Side-chain swaps in a minibinder against a Syntrophales phosphoesterase

The target is a phosphoesterase from Syntrophales, or possibly one domain of it.

Target sequence: MNENKVKIGVLSDTHISGFDQNLKKNIDEHFSDVDLIFHAGDLVDLCVLDLFGDKDVRAVCGNMDNRRVKEELPEHLLMDIAGFKIGLIHGWGSPEGMERRLADRLGKLDCIVFGHTHYPVHKTINGIFFFNPGSAVDKRFARERSIGILELGREIRGRIITIK

Starting minibinder sequence: MWEEMKKILKKEVEKAKKKGASEEEFKKVFARILKKISKELLGDEELPEDVKYSLKLLFRKLVRKQ

Co-folded model of the target and the binder:
Amino acid sequence: MNENKVKIGVLSDTHISGFDQNLKKNIDEHFSDVDLIFHAGDLVDLCVLDLFGDKDVRAVCGNMDNRRVKEELPEHLLMDIAGFKIGLIHGWGSPEGMERRLADRLGKLDCIVFGHTHYPVHKTINGIFFFNPGSAVDKRFARERSIGILELGREIRGRIITIK
Amino acid sequence: MWEEMKKILKKEVEKAKKKGASEEEFKKVFARILKKISKELLGDEELPEDVKYSLKLLFRKLVRKQ
């Protein structure tokens, strides 16, 4: 808590039920030096968590997750990290109006991290920084697969990393 | 702090495995790990819920690897 900077690896909508070597490679390359990892849901199997080694992981379930995931993971998490109030939630419904629905559900926060749409998002609306890393595996709605990095310092900064 | 919590968790899981802990006994192991972390690292304060979830995820992974 005394450090002014926290680096978070963010991914979502992995939609796998077994080992994925390409995803493991990207996690090792881009998340090797992060302080913790957020998974915003639609894993779809708990085995996805094995890709993160013994890193600090915060994960929520999404709509496509299997029964075991839904039993083991919460639907959302509210966190205080580096002085910021952060929500982690999968999301629901169409991409239109998503940010408003999320804010209505979770309340006033500094940041809301979500998934579901497979579209990367990093923008501020009414003082809340919304961050969606896109889908680490599925290209159906976005042209490219992606993951994200959040950096918590004097302010919250997010970036999207396109992966192959 | 995660590294310290992780060390405690790993040691306790390995101890329970060496004793041949049953599934029922493993349910109690996690509660003991949380108490130990609270006492040794947090001055008997309770862990935040998100940290408990993170530790539970790692605990299940380590137990599952039997």

Every structure and binding effect described here was predicted by computation, and none was measured.

The first mutant, K19A, shortened a lysine in the binder's first helix that had no steady contact with the target. Predicted binding was essentially unchanged. Alanine made no contact either, and the starting design remained the parent, the best design so far and the basis for the next swap.

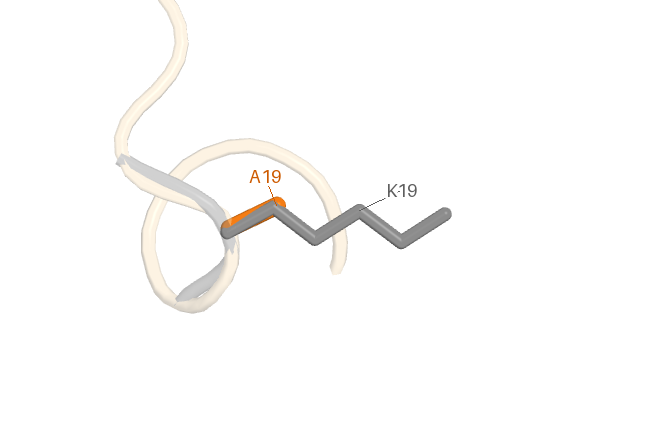
K19A, with no target residue near enough to draw; close-ups show the old side chain in gray, the new one in orange and target residues in blue. Here and below, any dashes link polar atoms that lie close in one sampled model; the text goes by what most predictions agree on, which may be fewer bonds.

A16G removed the methyl group of Ala16, also in the first helix and clear of the target. This mutant was a better predicted binder and became the parent. Gly16 touched nothing on the target, but binder Lys56 gained a salt bridge to target Glu72, while binder Glu23 came near that same acid. Glycine usually destabilizes helices, so any benefit was probably indirect, perhaps a small shift in how the helices sat together.

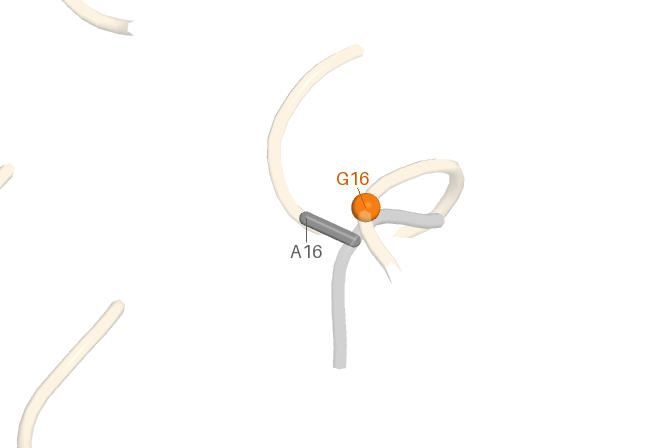
A16G, with no target residue close enough to show.

R60A cut back an arginine in the binder's third helix that lay against target Glu72 and formed a salt bridge with it. The calculation disfavored the swap, and it was dropped. Ala60 had no steady contact, suggesting that a methyl group was too short to replace either the charge pairing or the packing.

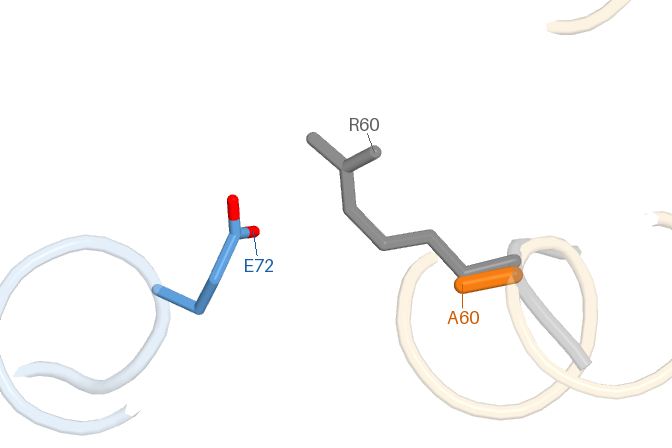
R60A beside target Glu72.

W2M+K6Y+R60Q altered that arginine along with two residues of the first helix. Trp2 had hydrogen-bonded to the backbone of target Asp54 and rested on Lys55 and Asp56, while Lys6 had packed and paired its charge with Asp54. The mutant was predicted to bind far more weakly and was discarded. Met2 only grazed target Asp56, Tyr6 lay against Asp56 and hydrogen-bonded to it, and Gln60 did likewise with Glu72. Binder Leu58 also left Asp54. A loosened hold on the target's Asp54 loop was a plausible cause, though this mutant could not separate the three swaps.

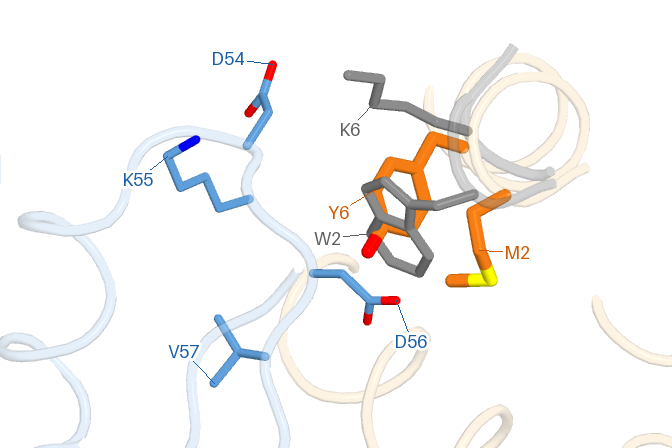
K6Y and W2M from the triple mutant, with target Asp54, Lys55, Asp56 and Val57.

K6H changed only Lys6, with its salt bridge to target Asp54. The calculation found little difference, so the parent stayed. His6 still lay against Asp54 and now hydrogen-bonded to it. Binder Lys10 lost its own salt bridge to that aspartate, but binder Lys61 formed one, which may have compensated.

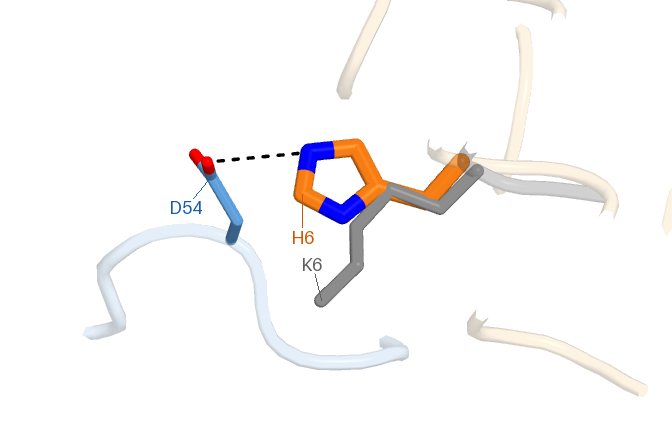
K6H next to target Asp54.

K6Y put tyrosine alone in place of the same Asp54-binding lysine. The modelled interface deteriorated sharply, and the swap was rejected. Tyr6 touched target Asp54 without bonding to it, and binder Lys10 and Leu58 both lost their contacts there. Unlike histidine, the larger ring apparently disturbed its neighbors with nothing in return. This swap could therefore have accounted for much of the triple mutant's decline.

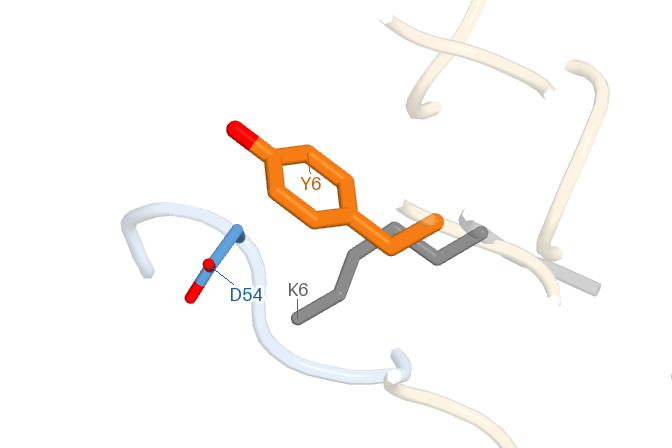
K6Y next to target Asp54.

L57I exchanged isomers in the third helix, where the parent's Leu57 rested on target Leu49 and Leu73. The mutant was expected to be a stronger binder and became the parent. Ile57 kept both contacts and also reached target Val57, as leucine had in the starting design, while binder Ser54 gained a hydrogen bond to target Arg58. Isoleucine branches nearer the backbone, and that shape probably fitted this hydrophobic patch more snugly.

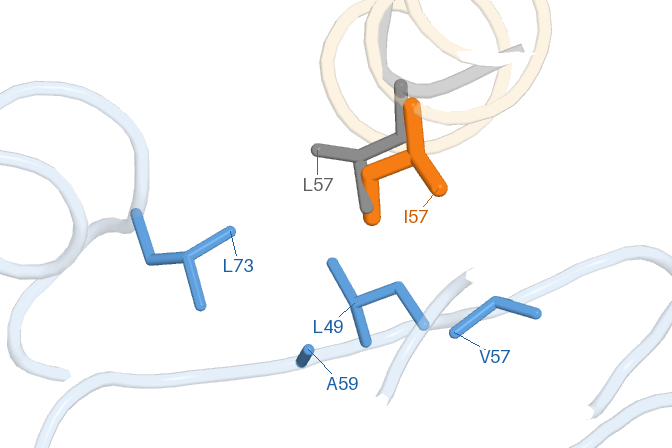
L57I among target Leu49, Val57, Ala59 and Leu73.

K11E reversed the charge of a first-helix residue with no lasting target contact. Predicted binding held level, and the swap was not kept. Glu11 also stayed clear of the target, so its charge seemed to matter little.

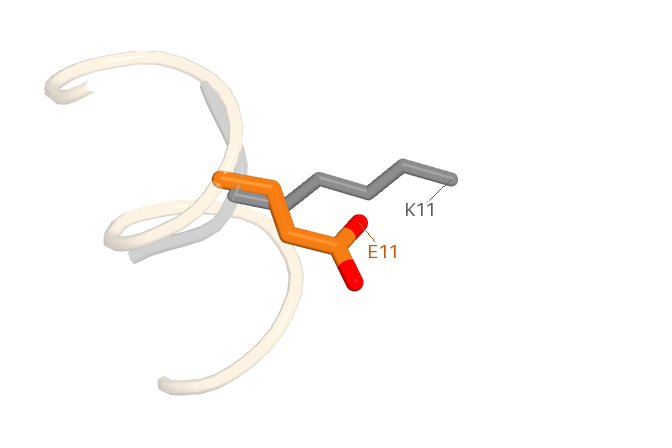
K11E, with no target residue within drawing range.

E23T replaced a glutamate in the second helix that sat near the like charge of target Glu72. The mutant was neither favored nor disfavored, and the parent was retained. Thr23 made no contact, which removed the charge clash, but binder Lys56 lost its salt bridge and backbone hydrogen bond to Glu72, and binder Ser54 lost its bond to Arg58. These effects may have cancelled, or each may have been minor.

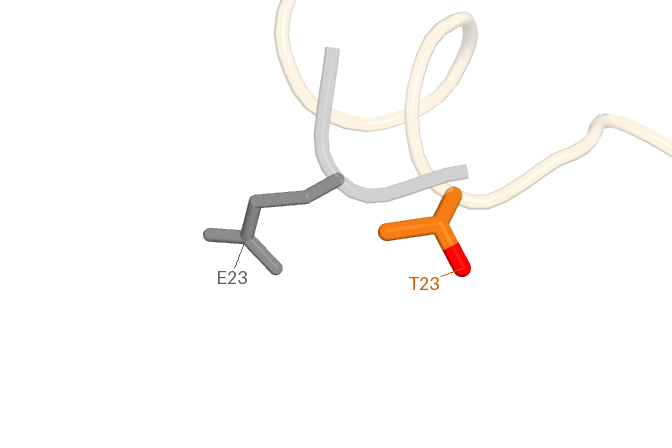
E23T, with the old binder laid onto the new pose and no target residue near enough to draw.

D50E lengthened the binder's Asp50, a third-helix residue that touched target Arg58 and Met79 and formed a salt bridge with the arginine. The mutant was about as good a predicted binder as the parent and was set aside. Glu50 lost the salt bridge but added packing on target Leu77, apparently an even trade.

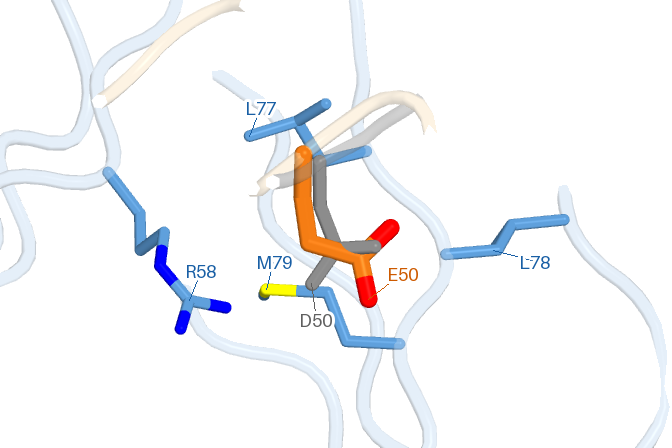
D50E with target Arg58, Leu77, Leu78 and Met79.

E45V+Y53V+K65E combined two swaps at loop positions that were out of contact with one in the third helix, where Tyr53 lay across target Leu73, Pro74 and Leu77. The modelled interface improved, and all three swaps passed into the new parent. Val53 kept Pro74 and Leu77, while Val45 and Glu65 stayed off the target. Binder Asp50 gained a backbone hydrogen bond to target Arg58, and Glu23 moved away from target Glu72. Binder Arg60 stopped packing on Glu72 but kept its salt bridge, and binder Lys61 now leaned on target Gly53 instead of hydrogen-bonding to it. The smaller valine may have let the helix settle differently, but no swap was tested alone, so the gain belonged to the set.

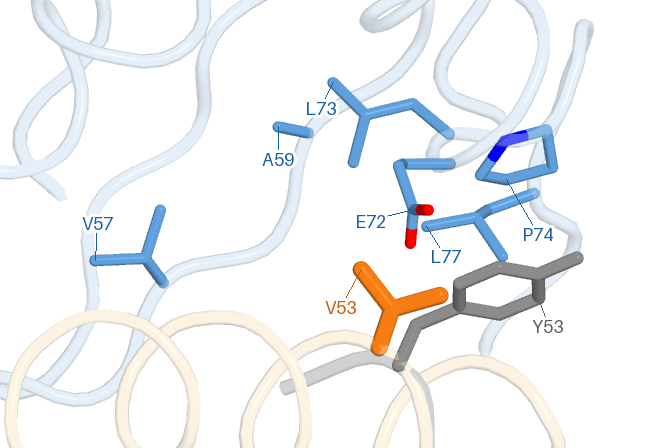
Y53V from the triple mutant, with target Val57, Ala59, Glu72, Leu73, Pro74 and Leu77.

K28E reversed a charge in the second helix, at a position with no steady target contact. The prediction barely moved, and the parent stood. Glu28 found no partner on the target either.

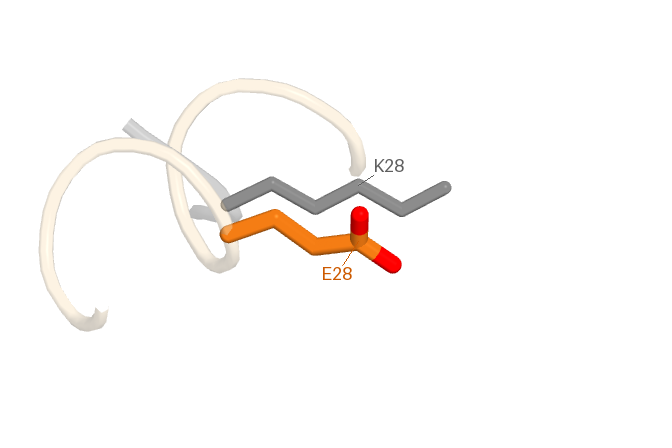
K28E, with no target residue close enough to appear.

K10P placed proline in the first helix, where Lys10 formed a salt bridge with target Asp54. This was a poorer predicted binder and was not carried forward. Pro10 made no contact, binder Asp50 lost its backbone bond to Arg58, and binder Lys56 lost its salt bridge to Glu72. The Lys10 bridge had also vanished in K6H without a penalty, so the cost here may have come partly from proline distorting the helix and partly from the lack of a replacement bridge.

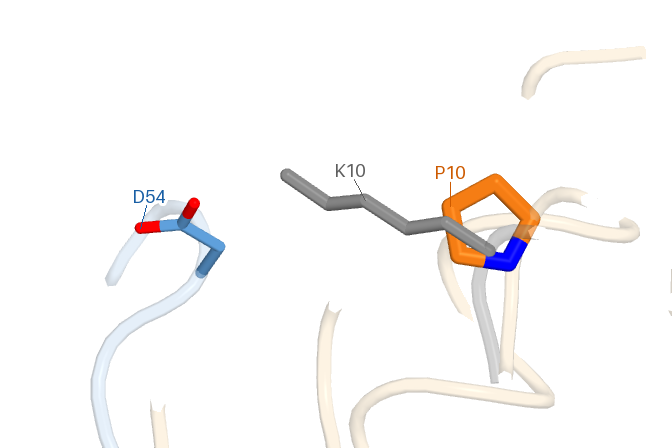
K10P near target Asp54.

Q66N shortened the binder's C-terminal residue, which had no stable contact with the target. The calculation was indifferent, and the parent was kept. Asn66 likewise remained outside the interface.

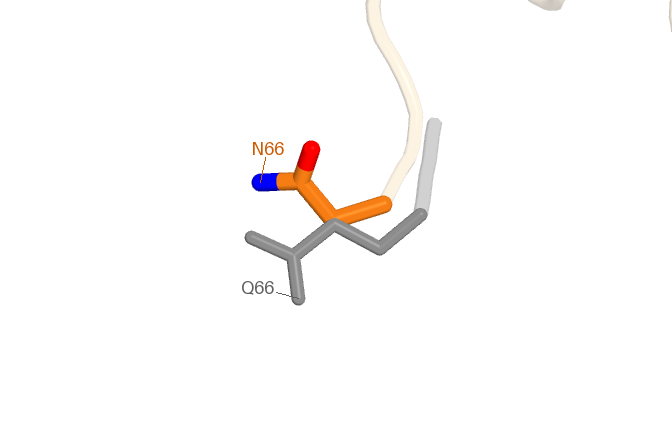
Q66N, with no target residue near enough to show.

I57W+K61L+R64H changed three residues along one face of the third helix. Ile57 had sat on target Leu49, Val57 and Leu73, Lys61 had touched target Gly53, and Arg64 had formed a salt bridge with target Asp50. The mutant was expected to be a much weaker binder and was abandoned. It could not be placed reliably on the target, so its contacts were unknown. Tryptophan may have been too bulky for the hydrophobic patch, and histidine would be a poor substitute for arginine's reach and charge, but no one swap could be blamed.

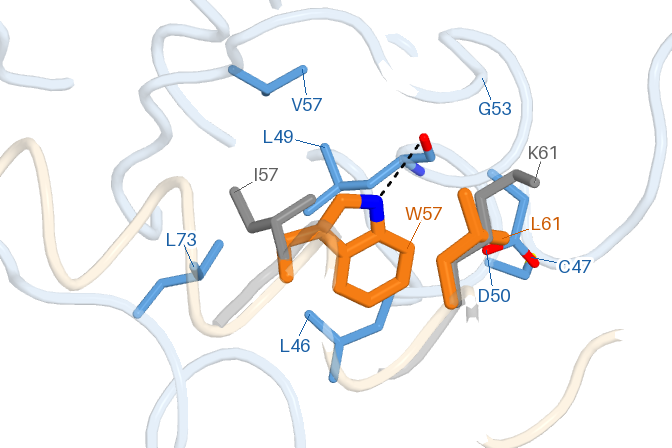
I57W and K61L from the triple mutant, with target residues including Leu49, Asp50, Gly53, Val57 and Leu73.

R60I returned to Arg60, which in this parent paired with target Glu72 but also lay near the positive target Arg68. Predicted binding was comparable, and the swap was not adopted. Ile60 packed against Glu72, as did binder Lys56, and binder Ile57 reached target Ala59. Added packing and relief from Arg68 may have offset the lost salt bridge.

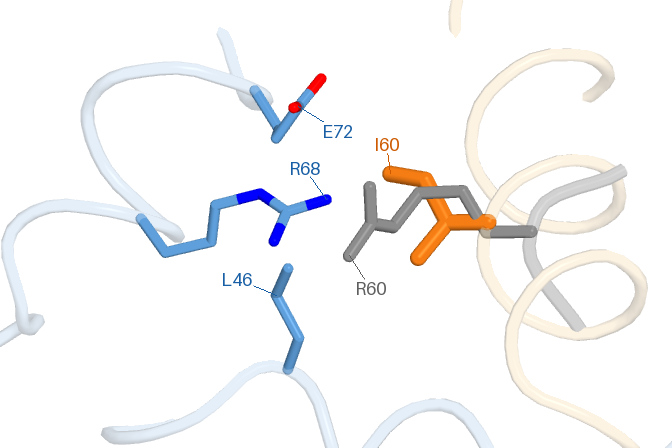
R60I with target Leu46, Arg68 and Glu72.

R60Q gave the same arginine, between target Glu72 and Arg68, a neutral polar replacement. The modelled interface was again about as good, leaving the parent in place. Gln60 lay against Glu72 and hydrogen-bonded to it. Taken with the isoleucine and alanine results, this suggested that reaching Glu72 mattered more than carrying a charge, although alanine had been tested in an earlier parent.

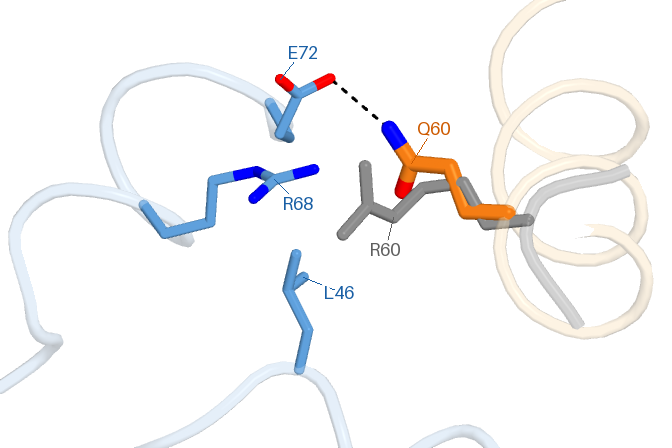
R60Q with target Leu46, Arg68 and Glu72.

K6L+S54Q+R60L replaced the lysine paired with target Asp54, the arginine paired with Glu72, and binder Ser54. That third-helix serine had hydrogen-bonded to target Asp56, Arg58 and the backbone of Val57. The calculation strongly disfavored the mutant, and it was rejected. Leu6 made no steady contact, and binder Trp2 lost its whole hold on the Asp54 loop. Gln54 kept only the bond to Asp56 and leaned on Arg58, while Leu60 touched target Leu46 and Glu72. The second helix picked up contacts, including a salt bridge from Lys27 to target Glu71, suggesting that the binder had tilted. Since isoleucine was tolerated at position 60, the swaps at 6 and 54 were the likelier causes, though neither was isolated.

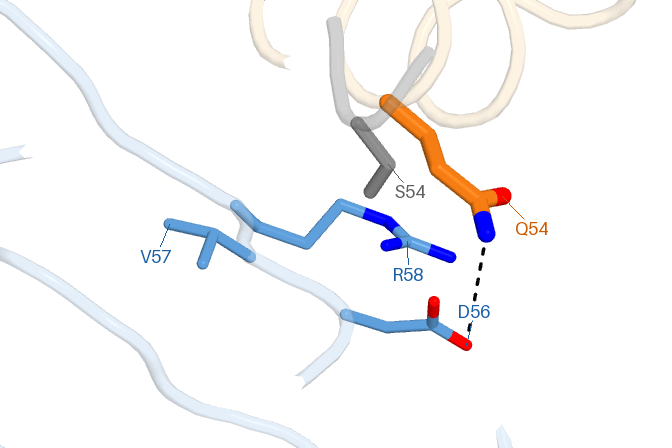
S54Q from the triple mutant, with target Asp56, Val57 and Arg58.

K61N shortened the third-helix lysine that rested on target Gly53. The mutant was predicted to bind about as tightly as the parent and did not replace it. Asn61 hydrogen-bonded to the backbones of target Leu49 and Gly53, and binder Arg60 touched Leu49, but binder Asp50 lost its backbone bond to Arg58. The new hydrogen bonds brought no evident net gain.

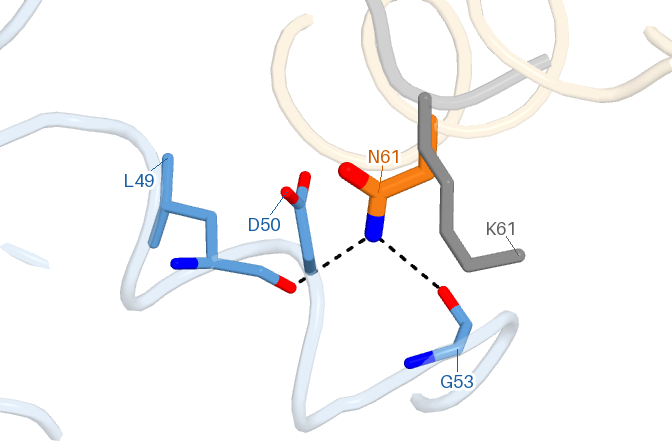
K61N with target Leu49, Asp50 and Gly53.

The best design overall was A16G+E45V+Y53V+L57I+K65E, a far better predicted binder than the starting design, with a confidently modelled interface.

Final sequence: MWEEMKKILKKEVEKGKKKGASEEEFKKVFARILKKISKELLGDVELPEDVKVSLKILFRKLVREQ

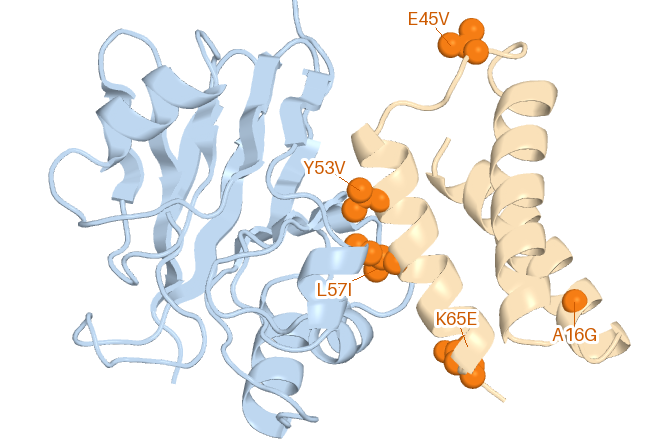
The final complex, with the target in pale blue, the binder in pale orange and side chains that differ from the start as orange spheres.

For this target, the predictions favored a third helix with compact hydrophobic side chains at its center: Ile57 against target Leu49, Val57 and Leu73, and Val53, supported only as part of a set, against Pro74 and Leu77. Polar contacts surrounded them. Binder Ser54 bonded to target residues 56 to 58, an acid of either length at binder position 50 met target Arg58, and binder Arg64 paired with target Asp50, although Ser54 and Arg64 were never varied alone. Position 60 needed enough length to reach target Glu72, with arginine, glutamine or isoleucine all serving, and position 61 accepted lysine or asparagine.

On the first helix, the predictions favored holding the target's Asp54 loop with Trp2, Lys10 and a side chain at position 6 that bonded to the aspartate, either lysine or histidine. They argued against tyrosine at 6, proline at 10 and alanine at 60, and less certainly against the combinations that included leucine at 6, glutamine at 54 or tryptophan at 57. Single swaps away from the interface were mostly neutral, with Gly16 the one favored exception.